Shaping a minibinder against a lipocalin-like protein

The target is a lipocalin-like domain-containing protein from Bacillaceae, possibly a single domain of it.

Target sequence: MKRFMLFIILLFVLSACQSEPPKTKFIGETENWKAIAEVKTEEKKNKFILQYKGNEINSIGEFEFKLSSSNGQWGMGAIELNSDGTFKEENKNADTLSIFKASEKNVTIKWNDKEETFSLN

Starting minibinder, 67 residues: DEVHRVRRRDFEFEFVYDPDRDRYRVYFYYFRDGLPVYFRWSVPPDGSPDELLDRYYDDLLERFRAQ

Co-folded model of the target and the binder:
Amino acid sequence: MKRFMLFIILLFVLSACQSEPPKTKFIGETENWKAIAEVKTEEKKNKFILQYKGNEINSIGEFEFKLSSSNGQWGMGAIELNSDGTFKEENKNADTLSIFKASEKNVTIKWNDKEETFSLN
Amino acid sequence: DEVHRVRRRDFEFEFVYDPDRDRYRVYFYYFRDGLPVYFRWSVPPDGSPDELLDRYYDDLLERFRAQ
Repeated sequence: MKRFMLFIILLFVLSACQSEPPKTKFIGETENWKAIAEVKTEEKKNKFILQYKGNEINSIGEFEFKLSSSNGQWGMGAIELNSDGTFKEENKNADTLSIFKASEKNVTIKWNDKEETFSLN
Repeated sequence: DEVHRVRRRDFEFEFVYDPDRDRYRVYFYYFRDGLPVYFRWSVPPDGSPDELLDRYYDDLLERFRAQ
């Protein structure tokens, strides 16, 4: 029956149109840095974590980063690593949610005379 | 917890004292090409927010270049 073929095609289309849940956690790393950007949708919060991957944590000093996306930019400067080589920030600003939700994001980190840029996926 | 808002030209800055670090957190927000830019900086609390902004204004703007 010709109509049976149409029903099968429609079922495949419906399955293909079912999108995955929105991604809430984005991770990237380079030689020197690992970054995690997380959206806590129910709490309307964003979490950002940087980890320095080297051994000389005290040599980093003050640094800055910028999270760039198709929905805007969010960043911080004059910040320092914790003693375990991490930087963690949680914000409740609903205006930054769209920046953290963007599917394409890059992090730029500037420390001392160095700069690295990498994608979060 | 007290927010001090200071405006210079087209930009508004919010100063929030951080007692744990003994510094002002300076929040900077503006739109570039219709997209928001949010930036936070930190400065020594050795002046009023107005005096600190006059001192650091050019540095803050230079660092906030959009990609």

The site centres on the target's G72–M76 strand and the G77–I79 loop, flanked by E62, E64, K66 and helical residues D95, T96 and I99. The binder's fourth strand lies alongside, joined by backbone hydrogen bonds. All structures and binding outcomes here are computed, not measured. Each round alters the template, the best design so far.

Binder Y30 has no steady target contact, while W41 rests on target G77 and A78. True or false: Y30T with W41T would boost affinity.

Prediction: False; affinity stays level and the template stands. T41 gives up target A78 but hydrogen-bonds to the G77 backbone, which may offset losing the ring.

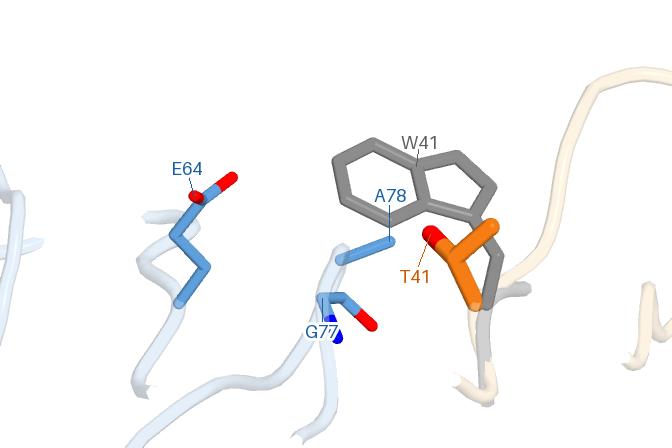
W41T near target E64, G77 and A78, with the old side chain gray, the new one orange and target residues blue. Dashes in these pictures mark polar contacts in a single prediction; the text goes by what most predictions agree on, which may be fewer bonds.

Binder L35 touches target N71. Y38 pairs with the backbone of target Q73 and G75 and lies against W74, D95, T96 and I99. Do L35V and Y38L weaken the interaction?

Prediction: No, it is essentially unaffected, and neither is kept. V35 touches target N71 and G72. L38 retains the pairing but packs only against D95, suggesting that the aromatic ring is dispensable.

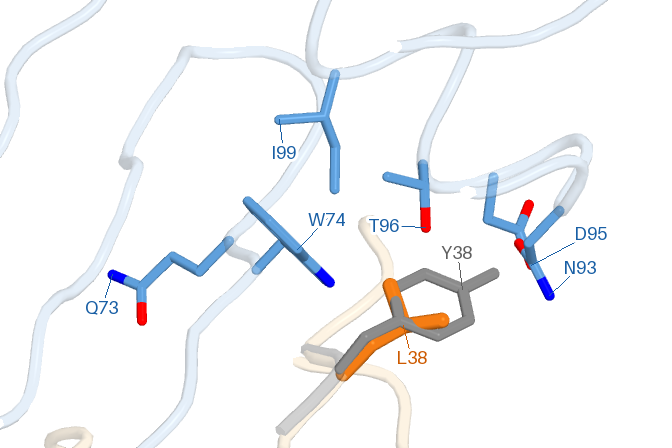
Y38L beside target Q73, W74, D95, T96 and I99.

Binder R23 forms a salt bridge with target E62, and V37 leans on target Q73. Describe the change in affinity from R23H and V37T.

Prediction: Affinity falls, so both are dropped. H23 loses the bridge and T37 only grazes target Q73. Histidine, shorter and mostly neutral, is probably a poor substitute for arginine, though either substitution could be responsible.

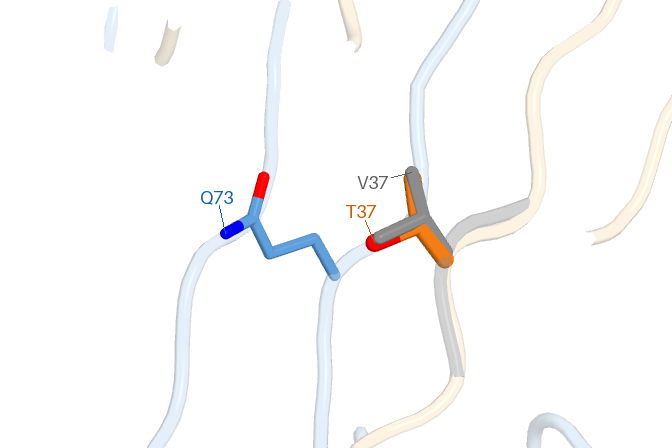
V37T beside target Q73.

Binder P36 touches target G72 and bonds to the Q73 backbone, while Y38 extends the pairing and reaches the target helix. True or false: P36L with Y38M makes a weaker binder.

Prediction: True, much weaker, and the pair is discarded. No reliable binding arrangement emerges, so contacts cannot explain it. Replacing two rigid side chains with flexible ones may unsettle the strand.

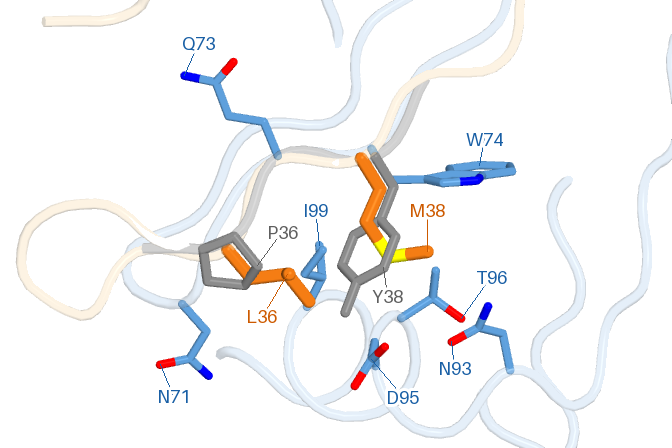
P36L and Y38M near target N71, Q73, W74 and D95.

Binder F39 covers target G75, M76 and G77, and W41 covers G77 and A78. Evaluate F39Y with W41F against the template.

Prediction: The variant probably underperforms and is set aside. Y39 adds a hydrogen bond to the target G77 backbone, but F41 loses A78 and binder L35 leaves target N71. Since T41 also lost A78 without evident cost, the new hydroxyl is a suspect, though unproven.

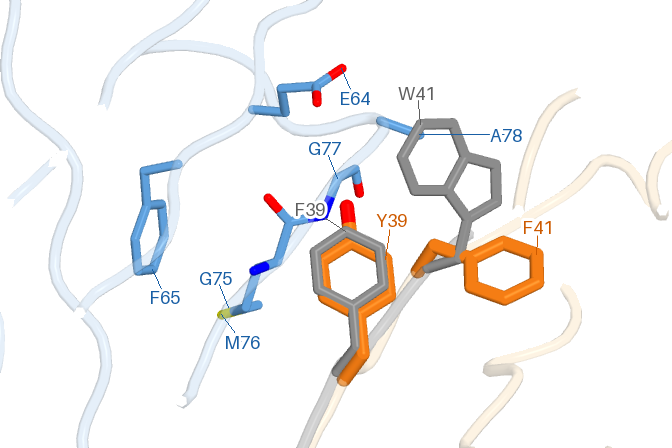
F39Y and W41F near target G75, M76, G77 and A78.

Binder F11 has no steady target contact, L35 touches target N71, and V37 touches Q73. Is binding worse or better with F11I, L35R and V37S?

Prediction: Better, and all three enter the template. S37 hydrogen-bonds to target Q73, R35 skims S70 and G72, and I11 stays clear. Binder F39 gains target Q73 while Y38 leaves W74. A small hydroxyl plausibly suits the glutamine, but the credit cannot be divided.

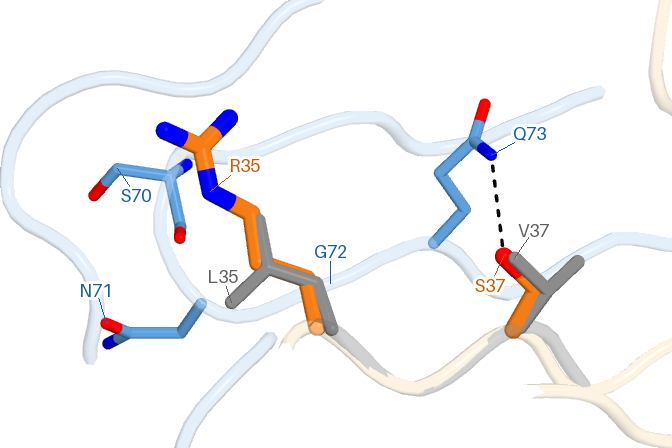
L35R and V37S near target S70, N71, G72 and Q73.

Binder F28 makes no lasting target contact, and S42 just brushes target G77 and A78. True or false: F28M with S42A would boost affinity.

Prediction: True, affinity goes up, and both are carried forward. M28 and A42 meet the target no more than their predecessors did, so the contacts leave this gain unexplained.

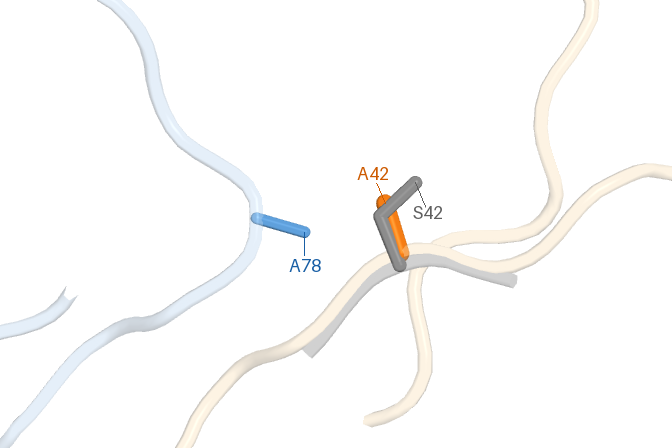
S42A beside target A78.

In this template, binder Y30 grazes target Q73. Y38 hydrogen-bonds to target D95 and lies against D95, T96 and I99, while F39 spans K66 and Q73–G75. Do Y30T, Y38N and F39L weaken the interaction?

Prediction: Yes, greatly, so the template stands. T30 makes no contact, N38 keeps only its backbone bonds, and L39 touches only target G75. Binder F64 also leaves target M76. Lost packing at 38 and 39 is the likely cause, since Y30T was tolerated earlier.

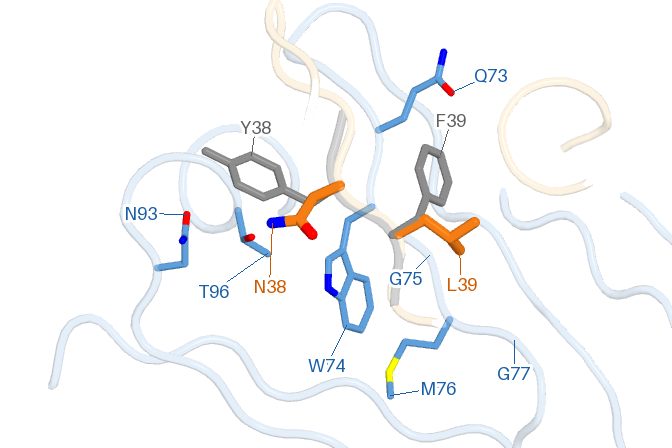
Y38N and F39L near target Q73, W74, G75 and T96.

Binder Y30 lightly touches target Q73, P36 bonds to that residue's backbone, and S37 hydrogen-bonds to it too. Describe the change in affinity from Y30E, P36K and S37D.

Prediction: Affinity holds steady, and none is kept. The binder shifts, with K36 forming a salt bridge to target D95, D37 bonding to the Q73 backbone and E30 making no contact. Binder F39 loses target Q73 and F64 loses M76, so gains and losses may cancel.

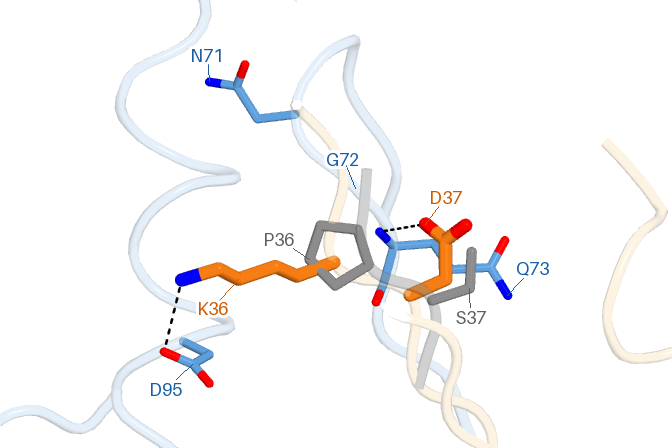
P36K and S37D near target N71, G72, Q73 and D95.

Binder F39 spans target K66 and Q73–G75. R40 pairs with the target G75 and G77 backbone, touches M76 and forms a salt bridge with E89. True or false: F39W with R40Y makes a weaker binder.

Prediction: True, far weaker, and both are dropped. The binder shifts, W39 loses target Q73 and W74, and Y40 keeps the pairing but not the bridge, although binder R25 now reaches target E89. The larger rings may fit poorly along this strand.

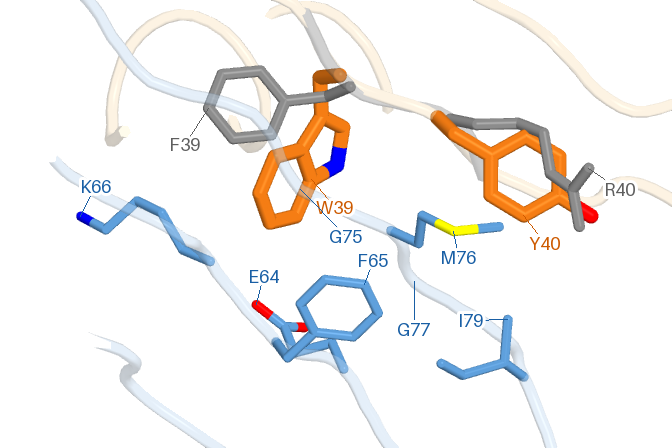
F39W and R40Y near target K66, G75, M76 and G77.

Binder R63 forms a salt bridge with target E64, while R65 sits near the like-charged target K66. Evaluate R63S with R65K against the template.

Prediction: The variant probably underperforms and is not kept. S63 scarcely reaches target E64, and K65 has no steady contact. Losing the bridge seems to outweigh any relief from repulsion.

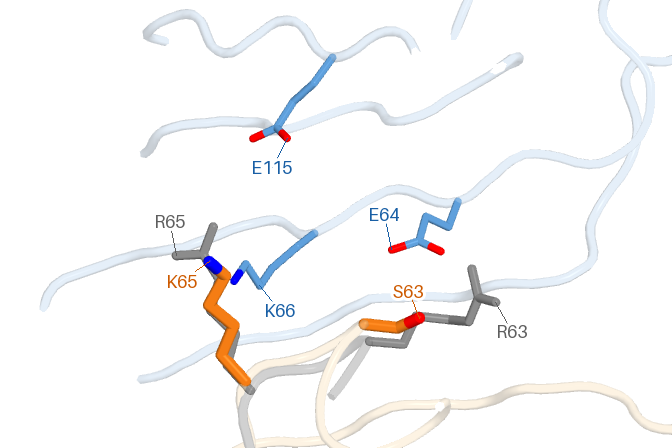
R63S and R65K near target E64, K66 and E115.

Binder Y38 hydrogen-bonds to target D95 and also touches T96 and I99, while A42 skims G77 and A78. Is binding worse or better with Y38W and A42M?

Prediction: Much worse, so the template stands. W38 loses the bond to target D95 and the I99 contact. M42 gains a backbone bond to target G77 and packs against A78 and I79, but the binder shifts. Added bulk at either position may push it out of place.

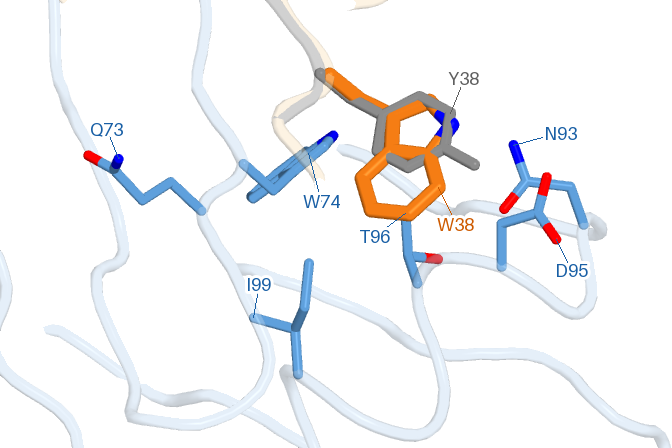
Y38W beside target W74, D95, T96 and I99.

Binder Y38 still meets target D95, T96 and I99, and W41 meets G77 and A78. True or false: Y38L with W41T would boost affinity.

Prediction: True, affinity goes up, and both join the template. L38 keeps the pairing and packs against target D95 and T96, while T41 touches G77. Binder Y29 now hydrogen-bonds to target D95 and P36 rests against it, though R40 leaves target M76. Smaller side chains may let these neighbours settle closer. Each substitution appeared in a neutral round earlier, so the benefit seems to depend on context.

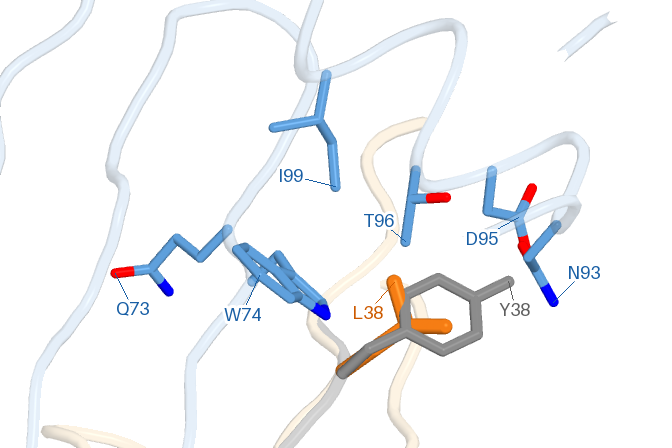
Y38L beside target Q73, D95, T96 and I99.

Binder loop residues S48 and A66 have no steady target contact. Do S48T and A66P weaken the interaction?

Prediction: No, it is essentially unaffected, and neither is kept. T48 stays clear and P66 only brushes target Q73, probably too lightly to matter.

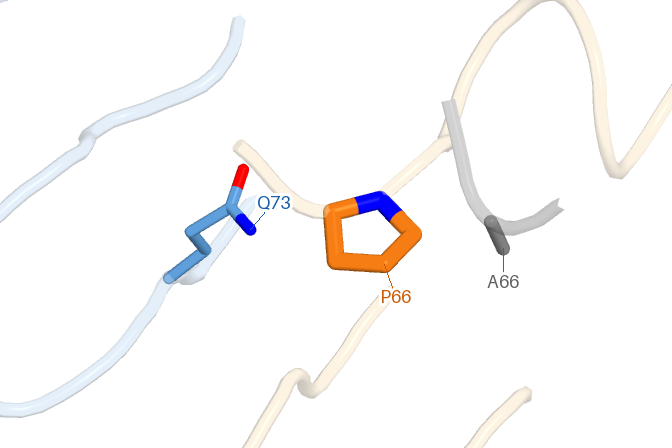
A66P near target Q73, with the old binder laid onto the new pose.

Binder H4 makes no lasting target contact, and F64, in the binder's helix, grazes target K66. Describe the change in affinity from H4Y and F64L.

Prediction: Affinity falls, and both are dropped. Y4 stays clear, and L64 makes a backbone hydrogen bond to target K66. Binder Y29 loses its bond to target D95, P36 loses its bond to Q73, and S37 switches to the Q73 backbone. The ring at 64 may support this network indirectly.

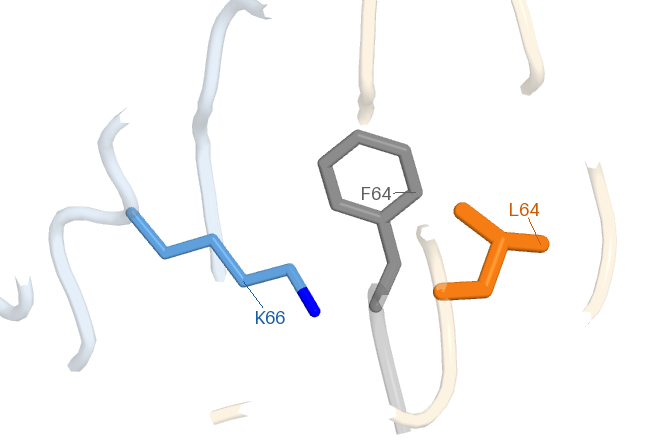
F64L beside target K66.

Binder P36 bonds to the target Q73 backbone and touches D95, R40 pairs with G75 and G77, and F64 grazes K66. True or false: P36R, R40I and F64L make a weaker binder.

Prediction: True, it becomes weaker, and the template stands. The binder shifts. R36 trades its backbone bond for a salt bridge with target D95, I40 stays paired and touches M76, and L64 makes no contact. Binder Y29 and L38 both lose target D95. F64L is common to this decline and the previous one, but is never tested alone.

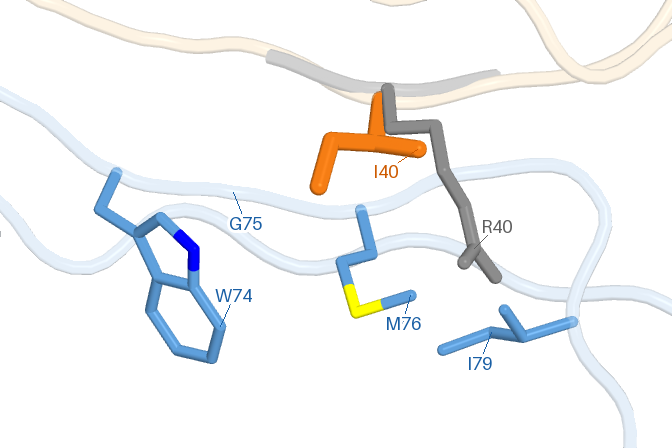
R40I near target W74, G75, M76 and I79.

Binder V6 and V16, on the first and second strands, have no steady target contact. Evaluate V6F with V16I against the template.

Prediction: The variant probably matches the template, and neither is kept. Both new side chains stay off the target. Binder R40 regains its salt bridge with target E89, to no evident benefit.

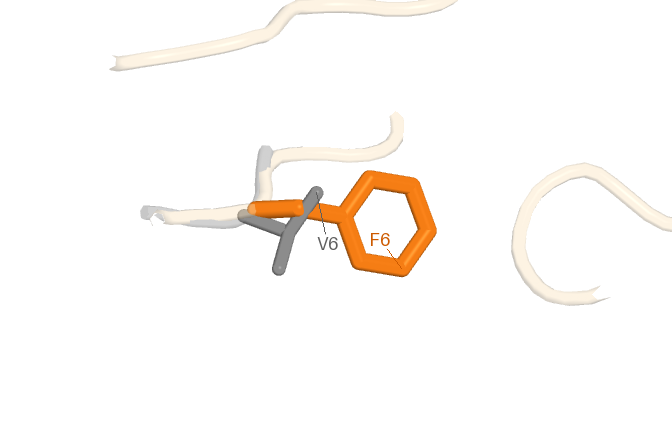
V6F, with no target residue close enough to be drawn.

The best design overall carries F11I, F28M, L35R, V37S, Y38L, W41T and S42A. It is predicted to bind far better than the start, with a confidently modelled interface.

Final sequence: DEVHRVRRRDIEFEFVYDPDRDRYRVYMYYFRDGRPSLFRTAVPPDGSPDELLDRYYDDLLERFRAQ

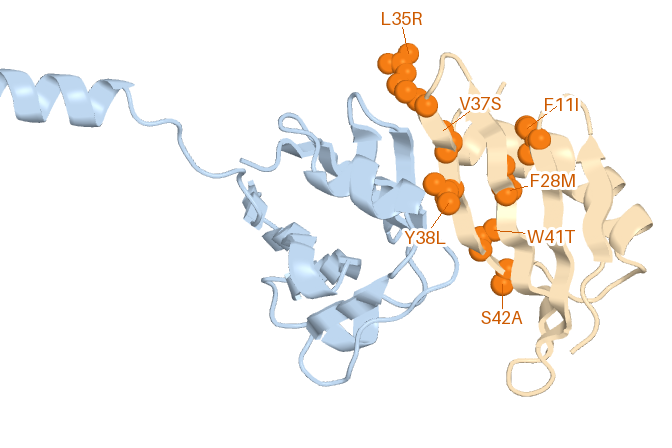
The final complex, with the target pale blue, the binder pale orange and side chains that differ from the start as orange spheres.

The predictions favor a binder whose residues 36, 38 and 40 pair backbone to backbone with target Q73, G75 and G77. Along that strand they favor proline at 36, a small hydrogen-bonding serine at 37, leucine at 38 against target D95 and T96, phenylalanine at 39 over target G75, and compact residues at 41 and 42. Around it, they favor binder Y29 bonding to target D95, arginines at 23 and 63 facing target E62 and E64, and keeping R40 and F64.

Designs with asparagine, methionine or tryptophan at 38, any tested replacement of F39, or leucine at 64 are all predicted to bind less well. These are best avoided, although each came with other substitutions and none is individually proven at fault.